# Side-chain chemistry of a minibinder against a polyketide cyclase

This site on a polyketide cyclase from Pseudomonadota posed a mixed chemical problem. Its loops and strand offered hydrophobic side chains, acidic groups and exposed backbone close together, so a binder had to cover greasy surface without stranding the polar groups beside it. All structures and binding effects described here were computed, not measured.

Target sequence: MANIYNGLEFKTQLEAIWAAFFDLAEWDWWTNPVAVGDWKPDFKITFKCGHSECGGSHTLFASMIPVSSLDGVKDHPSLSHSFGIANKDGYSLADGGALFGTRPVATKWEIAHGSGGGIEDVLSRVHNANELWEKAIASVR

Starting binder, 67 residues in three helices: QSEKEKLIENYIKALKEALKSEEAKKELEKARKAFYEFQGKFPFNREERERIAEAYRKAMEEAEKLQ

Co-folded model of the target and the binder:
């Protein structure tokens, strides 16, 4: 069925489409990262960041949910990790949690950039995101 | 780790053989199910994903030629 992308099977079609999108955006991605308390993210993703204070890249743990807007989403556990995620030894696993819906504008995370940072979405990081999203949809079976 | 690599290699081999017989198609289904259960427990790096993607793309191209 439409849950296969590049020979990998995903739990949902939405996850397969996001995986395809990440490849098109040239982000690195992994499935099934370690759980964070009771929250089990669907993906770990990494994208480049050109700010001198960011170390070259950012890593997010992400959940994918089937909503076209995040306006009504208030308590998803992915959004309680804006200050980073660390393992039991205190080593950083991710710069924060992220929530991904059914289109590029329906995404959200919050990370630091040195003394700045803020809330971002896929549109702030990928210039042709809507075009790449359509291509990602087309590439899932 | 060696278990993951073995499952990846078995899946790739099954993809290469899948169109040769009904027996090979059955082996592909078995290998994919084993790989899927393992996939849910462990992350893949880019190299592992690209190896699988290459084999999958070739198998789909061969399937189109036989259609």

Each variant was made from and compared with the current lead, initially the starting binder. Residues belong to the binder unless marked as the target's.

## 1. R46S

R46, in helix 3, formed a salt bridge with target D28. With R46S in place, the binder was predicted to bind worse. No reliable pose emerged, but a short, neutral serine probably lost the attraction to this acidic patch.

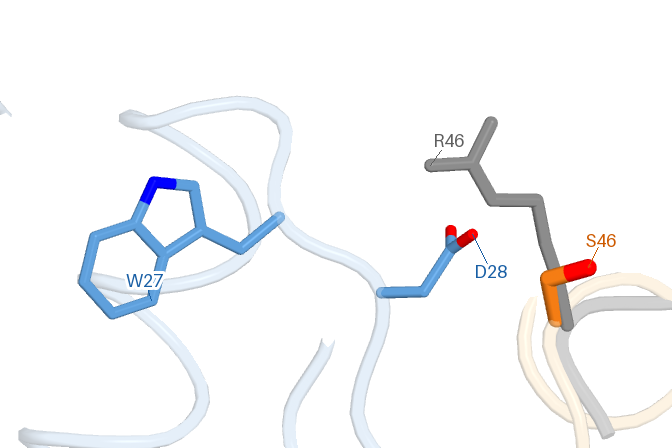
R46S laid onto the earlier pose near target W27 and D28, with the old side chain gray, the new one orange and target residues blue. Each close-up shows one of several predicted models, with close polar atoms joined by dashes; the text follows the consensus of the predictions, so the two can differ.

## 2. Y11I+F35Q+Y56F

Y11 in helix 1 hydrogen-bonded to the backbone of target G7, F35 in helix 2 lay against target L8, and Y56 in helix 3 covered target I4, N6 and G7. This sequence was modelled as binding more loosely. Its placement was uncertain; losing the tyrosine hydroxyls or the hydrophobic cover of F35 may have mattered.

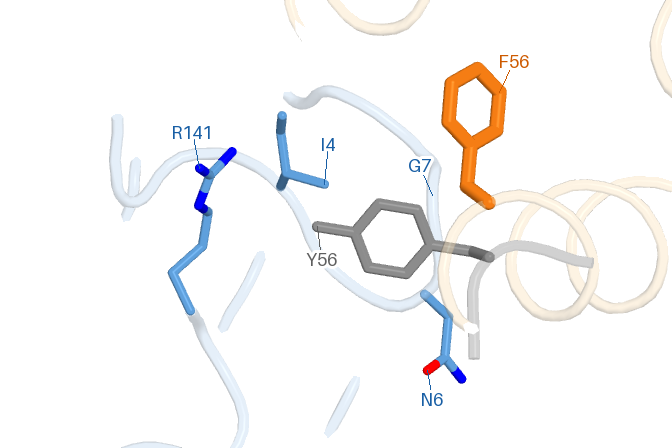
Y56F laid onto the earlier pose near target I4, N6, G7 and R141.

## 3. Y11K+G40T+Y56S

Both tyrosines around target G7 were replaced, along with G40 in helix 2, which grazed target N32. The predicted effect on binding was a large impairment. The model gave no dependable contacts, though removing both rings plausibly left that target loop poorly supported.

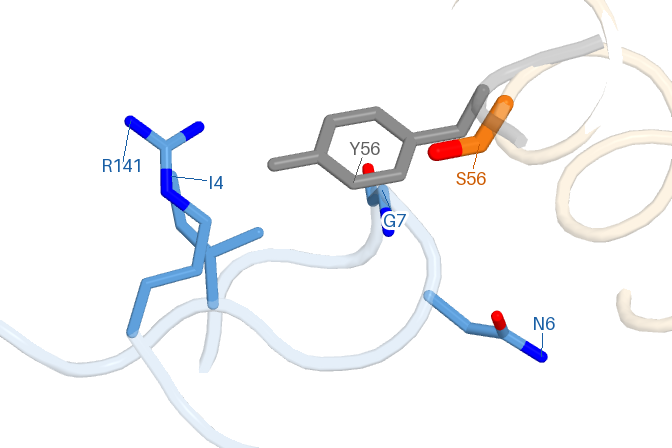
Y56S beside target I4, N6, G7 and R141.

## 4. F44N+I52K+A53E

Loop residue F44 made a backbone hydrogen bond to target W30. In helix 3, I52 touched target G7 and L8, and A53 touched target N6. The computed verdict was a severely impaired binder, with no settled pose. Burying new charges at close-packed positions was one likely cost.

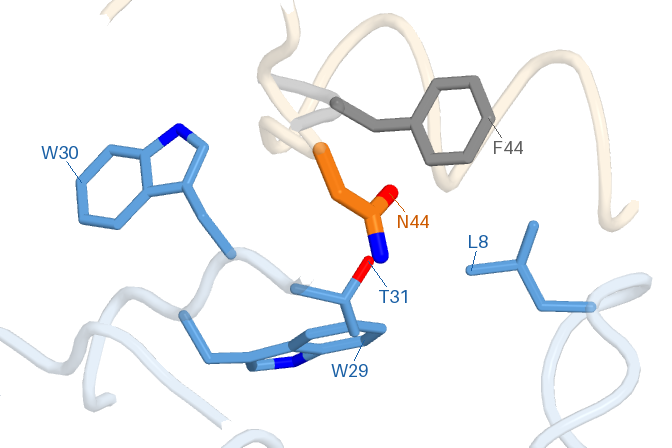
F44N beside target L8, W29, W30 and T31.

## 5. Y36R+Q39F+F42M+I52L

In helix 2, Y36 rested on target E9, while Q39 hydrogen-bonded to that residue's backbone and, through its own backbone, to target N32. I52 met target G7 and L8; loop residue F42 had no steady partner. With these substitutions, predicted binding was worse. The pose was unresolved, but phenylalanine cannot reproduce glutamine's side-chain hydrogen bond, which may have contributed.

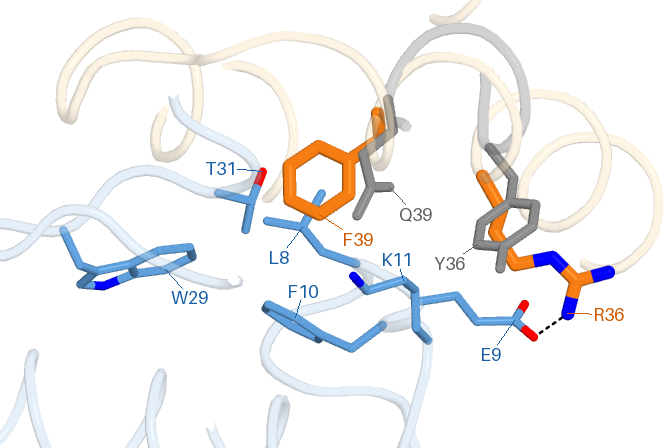
Q39F+Y36R near target L8, E9, F10 and K11.

## 6. Y11L+Q39E+P43Y+A53F

Y11 and Q39 bonded to target backbone, loop residue P43 lay on target W30, and A53 met target N6. This sequence was predicted to bind far more loosely and could not be placed reliably. Possible causes included a lost hydrogen bond, repulsion from target E9 and crowding by the new rings.

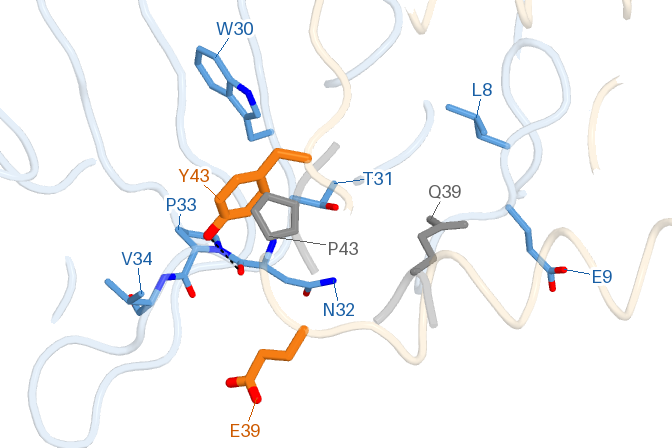
P43Y+Q39E near target E9, W30 and N32.

## 7. A34E+Y36F+E37K+Q39R

All four positions lay in helix 2: Y36 and Q39 engaged target E9, whereas A34 and E37 made no lasting contact. The prediction was a probable wash, and the current lead stayed. F36 packed against target E9 and F10. R39 kept the bond to target E9's backbone but lost that to target N32, suggesting that another long hydrogen-bond donor could serve here.

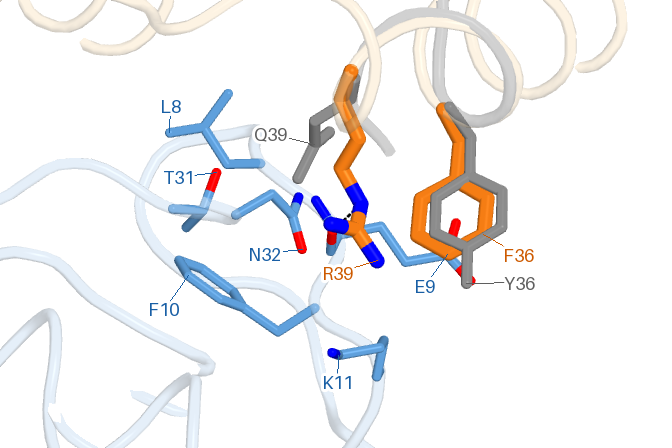
Q39R+Y36F near target E9, F10 and N32.

## 8. Y36K+R49I+A53S

R49, in helix 3, lay against target L8 and W29, paired with target D23 and hydrogen-bonded to target W29's backbone. Y36 and A53 touched target E9 and N6, respectively. The modelled verdict was a greatly impaired binder without a trustworthy pose. Isoleucine could supply neither of arginine's polar interactions, a plausible part of the loss.

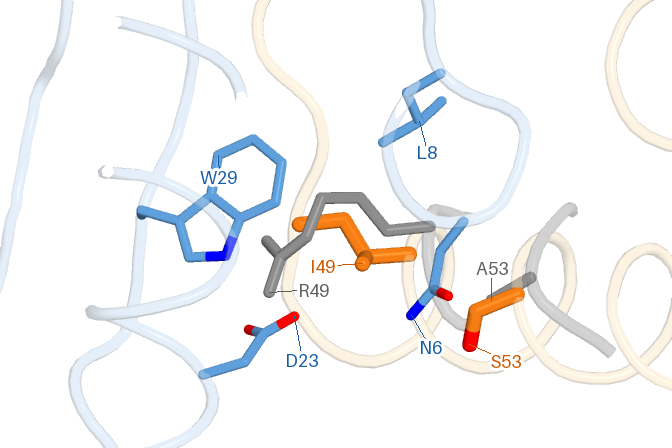
R49I+A53S near target N6, L8, D23 and W29.

## 9. R49M

Only R49, the partner of target L8, D23 and W29, changed. With R49M in place, the binder was expected to bind worse. New contacts could not be assigned. Methionine retained a long, flexible chain, so the missing charge and hydrogen-bond donors were the likely cause.

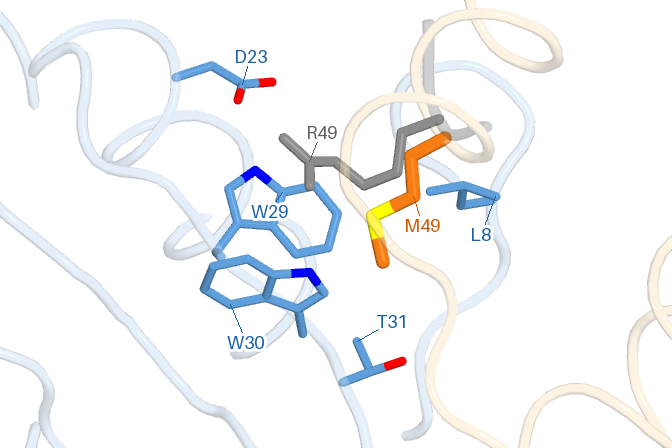
R49M beside target L8, D23 and W29.

## 10. N10K+Y36L+Q39V+G40M

N10 in helix 1 had no steady contact, while Y36, Q39 and G40 lined the surface around target E9 and N32. This sequence bound more loosely in the prediction, with no clear pose. Valine's inability to replace glutamine's side-chain bond offered one explanation, though it was not tested alone.

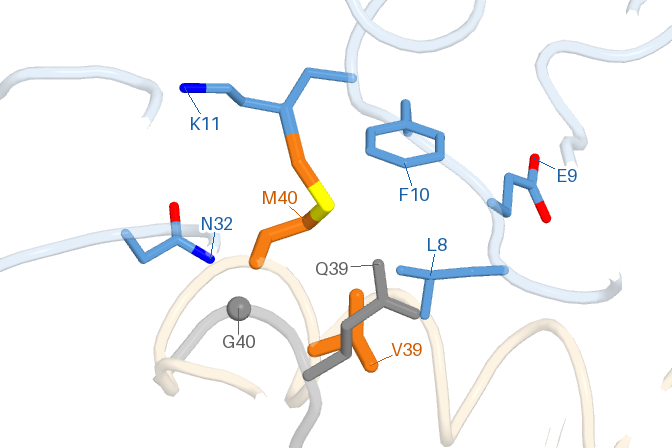
Q39V+G40M near target L8, E9 and N32.

## 11. L7A

L7, in helix 1, made no consistent contact with the target. L7A was a predicted improvement and became the current lead. A7 made no steady contact either, but R32 gained packing against target I4 as Y56 lost it, and F42 gained a backbone hydrogen bond to target N32. The smaller side chain may have let the helices settle differently.

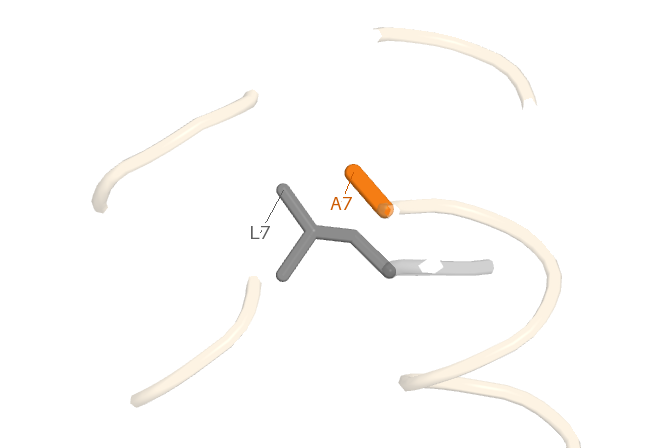
L7A, with no target residue close enough to draw.

## 12. G40I+N45Y+Y56E

G40 and loop residue N45 brushed target N32 and W30, respectively, and Y56 covered target N6 and G7. The computed verdict was an impaired binder. I40 remained marginal, Y45 packed against target W30, and E56 only skimmed target I4 and G7. Q39 and F44 gained packing, and R46 took over target D23 from R49. However, Y11 lost its bond to target G7 and F35 left target L8, suggesting a disturbed fit along that loop.

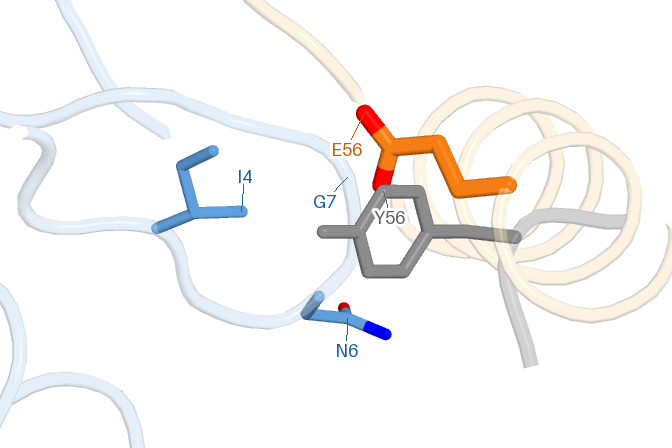
Y56E beside target I4, N6 and G7.

## 13. N45V

N45 lay at the fringe of target W30. With N45V in place, predicted binding was worse. V45 touched that residue just as lightly, and Y56 regained target I4, so the contacts did not explain the decline.

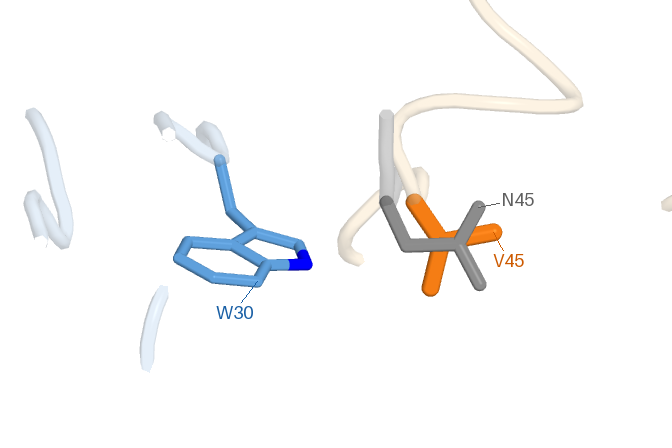
N45V beside target W30.

## 14. R32G+Y36K+F42R+F44Y

R32 in helix 2 packed against target I4 and formed a salt bridge with target E9, which Y36 also touched. F42 bonded to target N32, and F44 now only grazed target W29, W30 and T31. This sequence was modelled as binding far more loosely, in no definite pose. Glycine removed R32's side chain and may have destabilized the helix, although the other substitutions could share the blame.

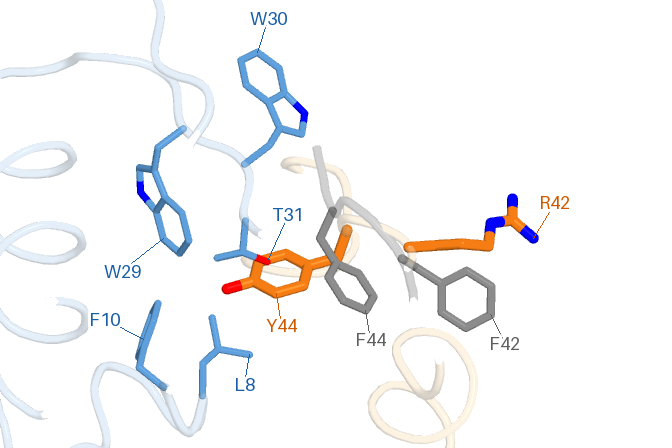
F44Y+F42R near target L8, F10, W29 and W30.

## 15. R32K+N45I+A53S

R32 engaged target I4 and E9, N45 bordered target W30, and A53 met target N6. The predicted effect was a large impairment, leaving the contacts uncertain. As in variant 13, a β-branched residue at position 45 may have suited the loop poorly, but its share could not be separated.

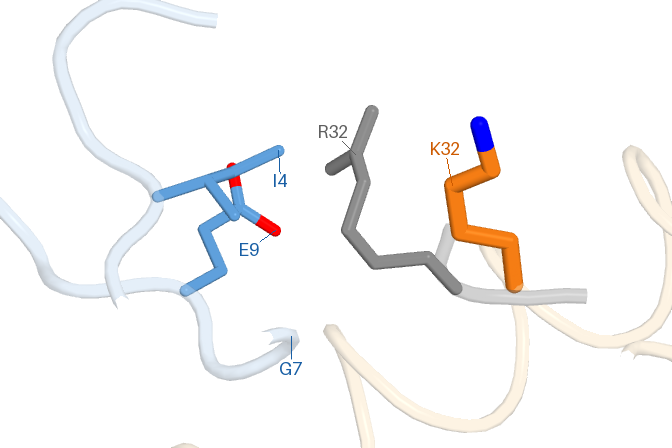
R32K beside target I4, G7 and E9.

## 16. Y36L+G40M+P43N+E47K

Y36 rested on target E9, G40 grazed target N32, and P43 lay on target W30; E47 in helix 3 had no regular partner. The predicted verdict was an improved binder, which became the current lead. The new residues kept the same contacts, while K33 gained a salt bridge to target E9 and I52 lost target G7. Better helix propensity at position 40, or more positive charge near an acidic site, may have helped. Y36L+G40M had also appeared in variant 10, pointing tentatively to Q39V or N10K as the liability there.

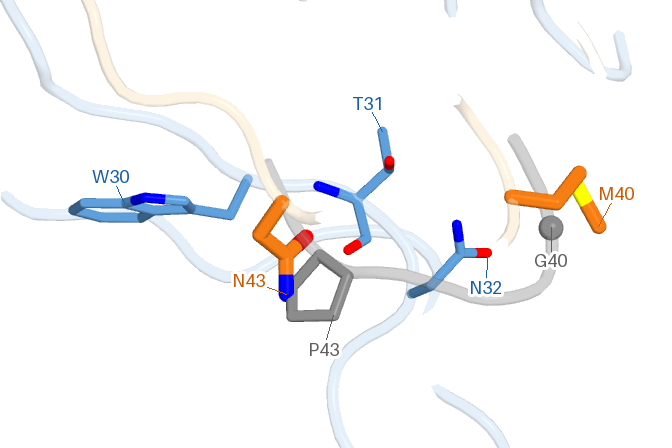
P43N+G40M near target W30, T31 and N32.

## 17. E22P+F44L+R46K

E22 sat in a loop without steady target contact, F44 skimmed target W29 and W30, and R46 paired with target D28. With these substitutions, the binder was predicted to bind better and became the current lead. L44 packed against target L8 and made a backbone hydrogen bond to target W30. K46 scarcely reached target D28, and P22 found no partner. Leucine's fit may have outweighed the lost salt bridge, with lysine preserving the charge and proline perhaps stiffening its loop.

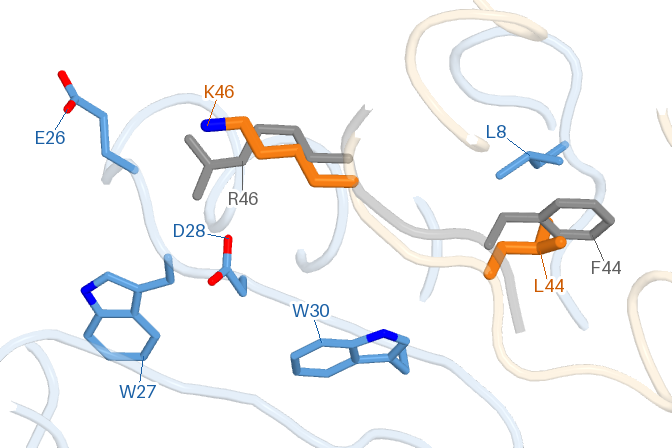
R46K+F44L near target L8, D28 and W30.

## What the predictions favored

Variant 17 was the best overall and was predicted to bind far better than the start, with a confidently modelled interface. It carried L7A+E22P+Y36L+G40M+P43N+F44L+R46K+E47K.

Final sequence: QSEKEKAIENYIKALKEALKSPEAKKELEKARKAFLEFQMKFNLNKKERERIAEAYRKAMEEAEKLQ

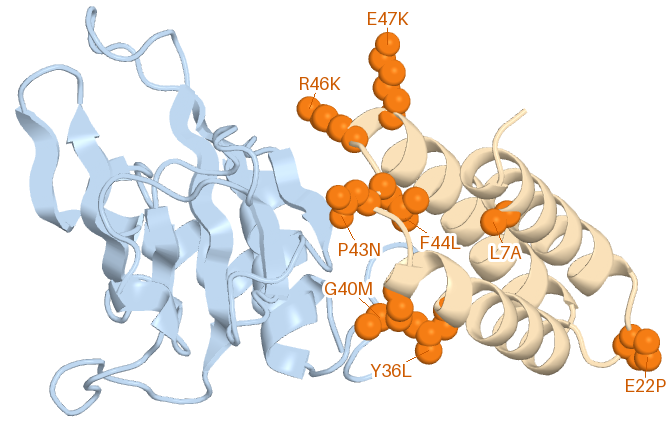
The final complex, with the target pale blue, the binder pale orange and side chains that differ from the start as orange spheres.

The predictions favored hydrophobic cover for target L8, supplied by F35, L44 and I52, surrounded by hydrogen bonds to target backbone from Y11, Q39 and R49. Aromatic Y56 and small A53 fitted against target N6. Single substitutions supported arginine at 49, a positive residue over serine at 46, asparagine over valine at 45, and alanine over leucine at 7. R32 and K33 complemented target E9, while position 36 accommodated tyrosine, phenylalanine or leucine.

The predictions disfavored removing positive charge near target D23 and D28. On weaker evidence from combined substitutions, they also argued against replacing the tyrosines at 11 and 56, losing the side-chain donor at 39, or placing charges at 52 and 53.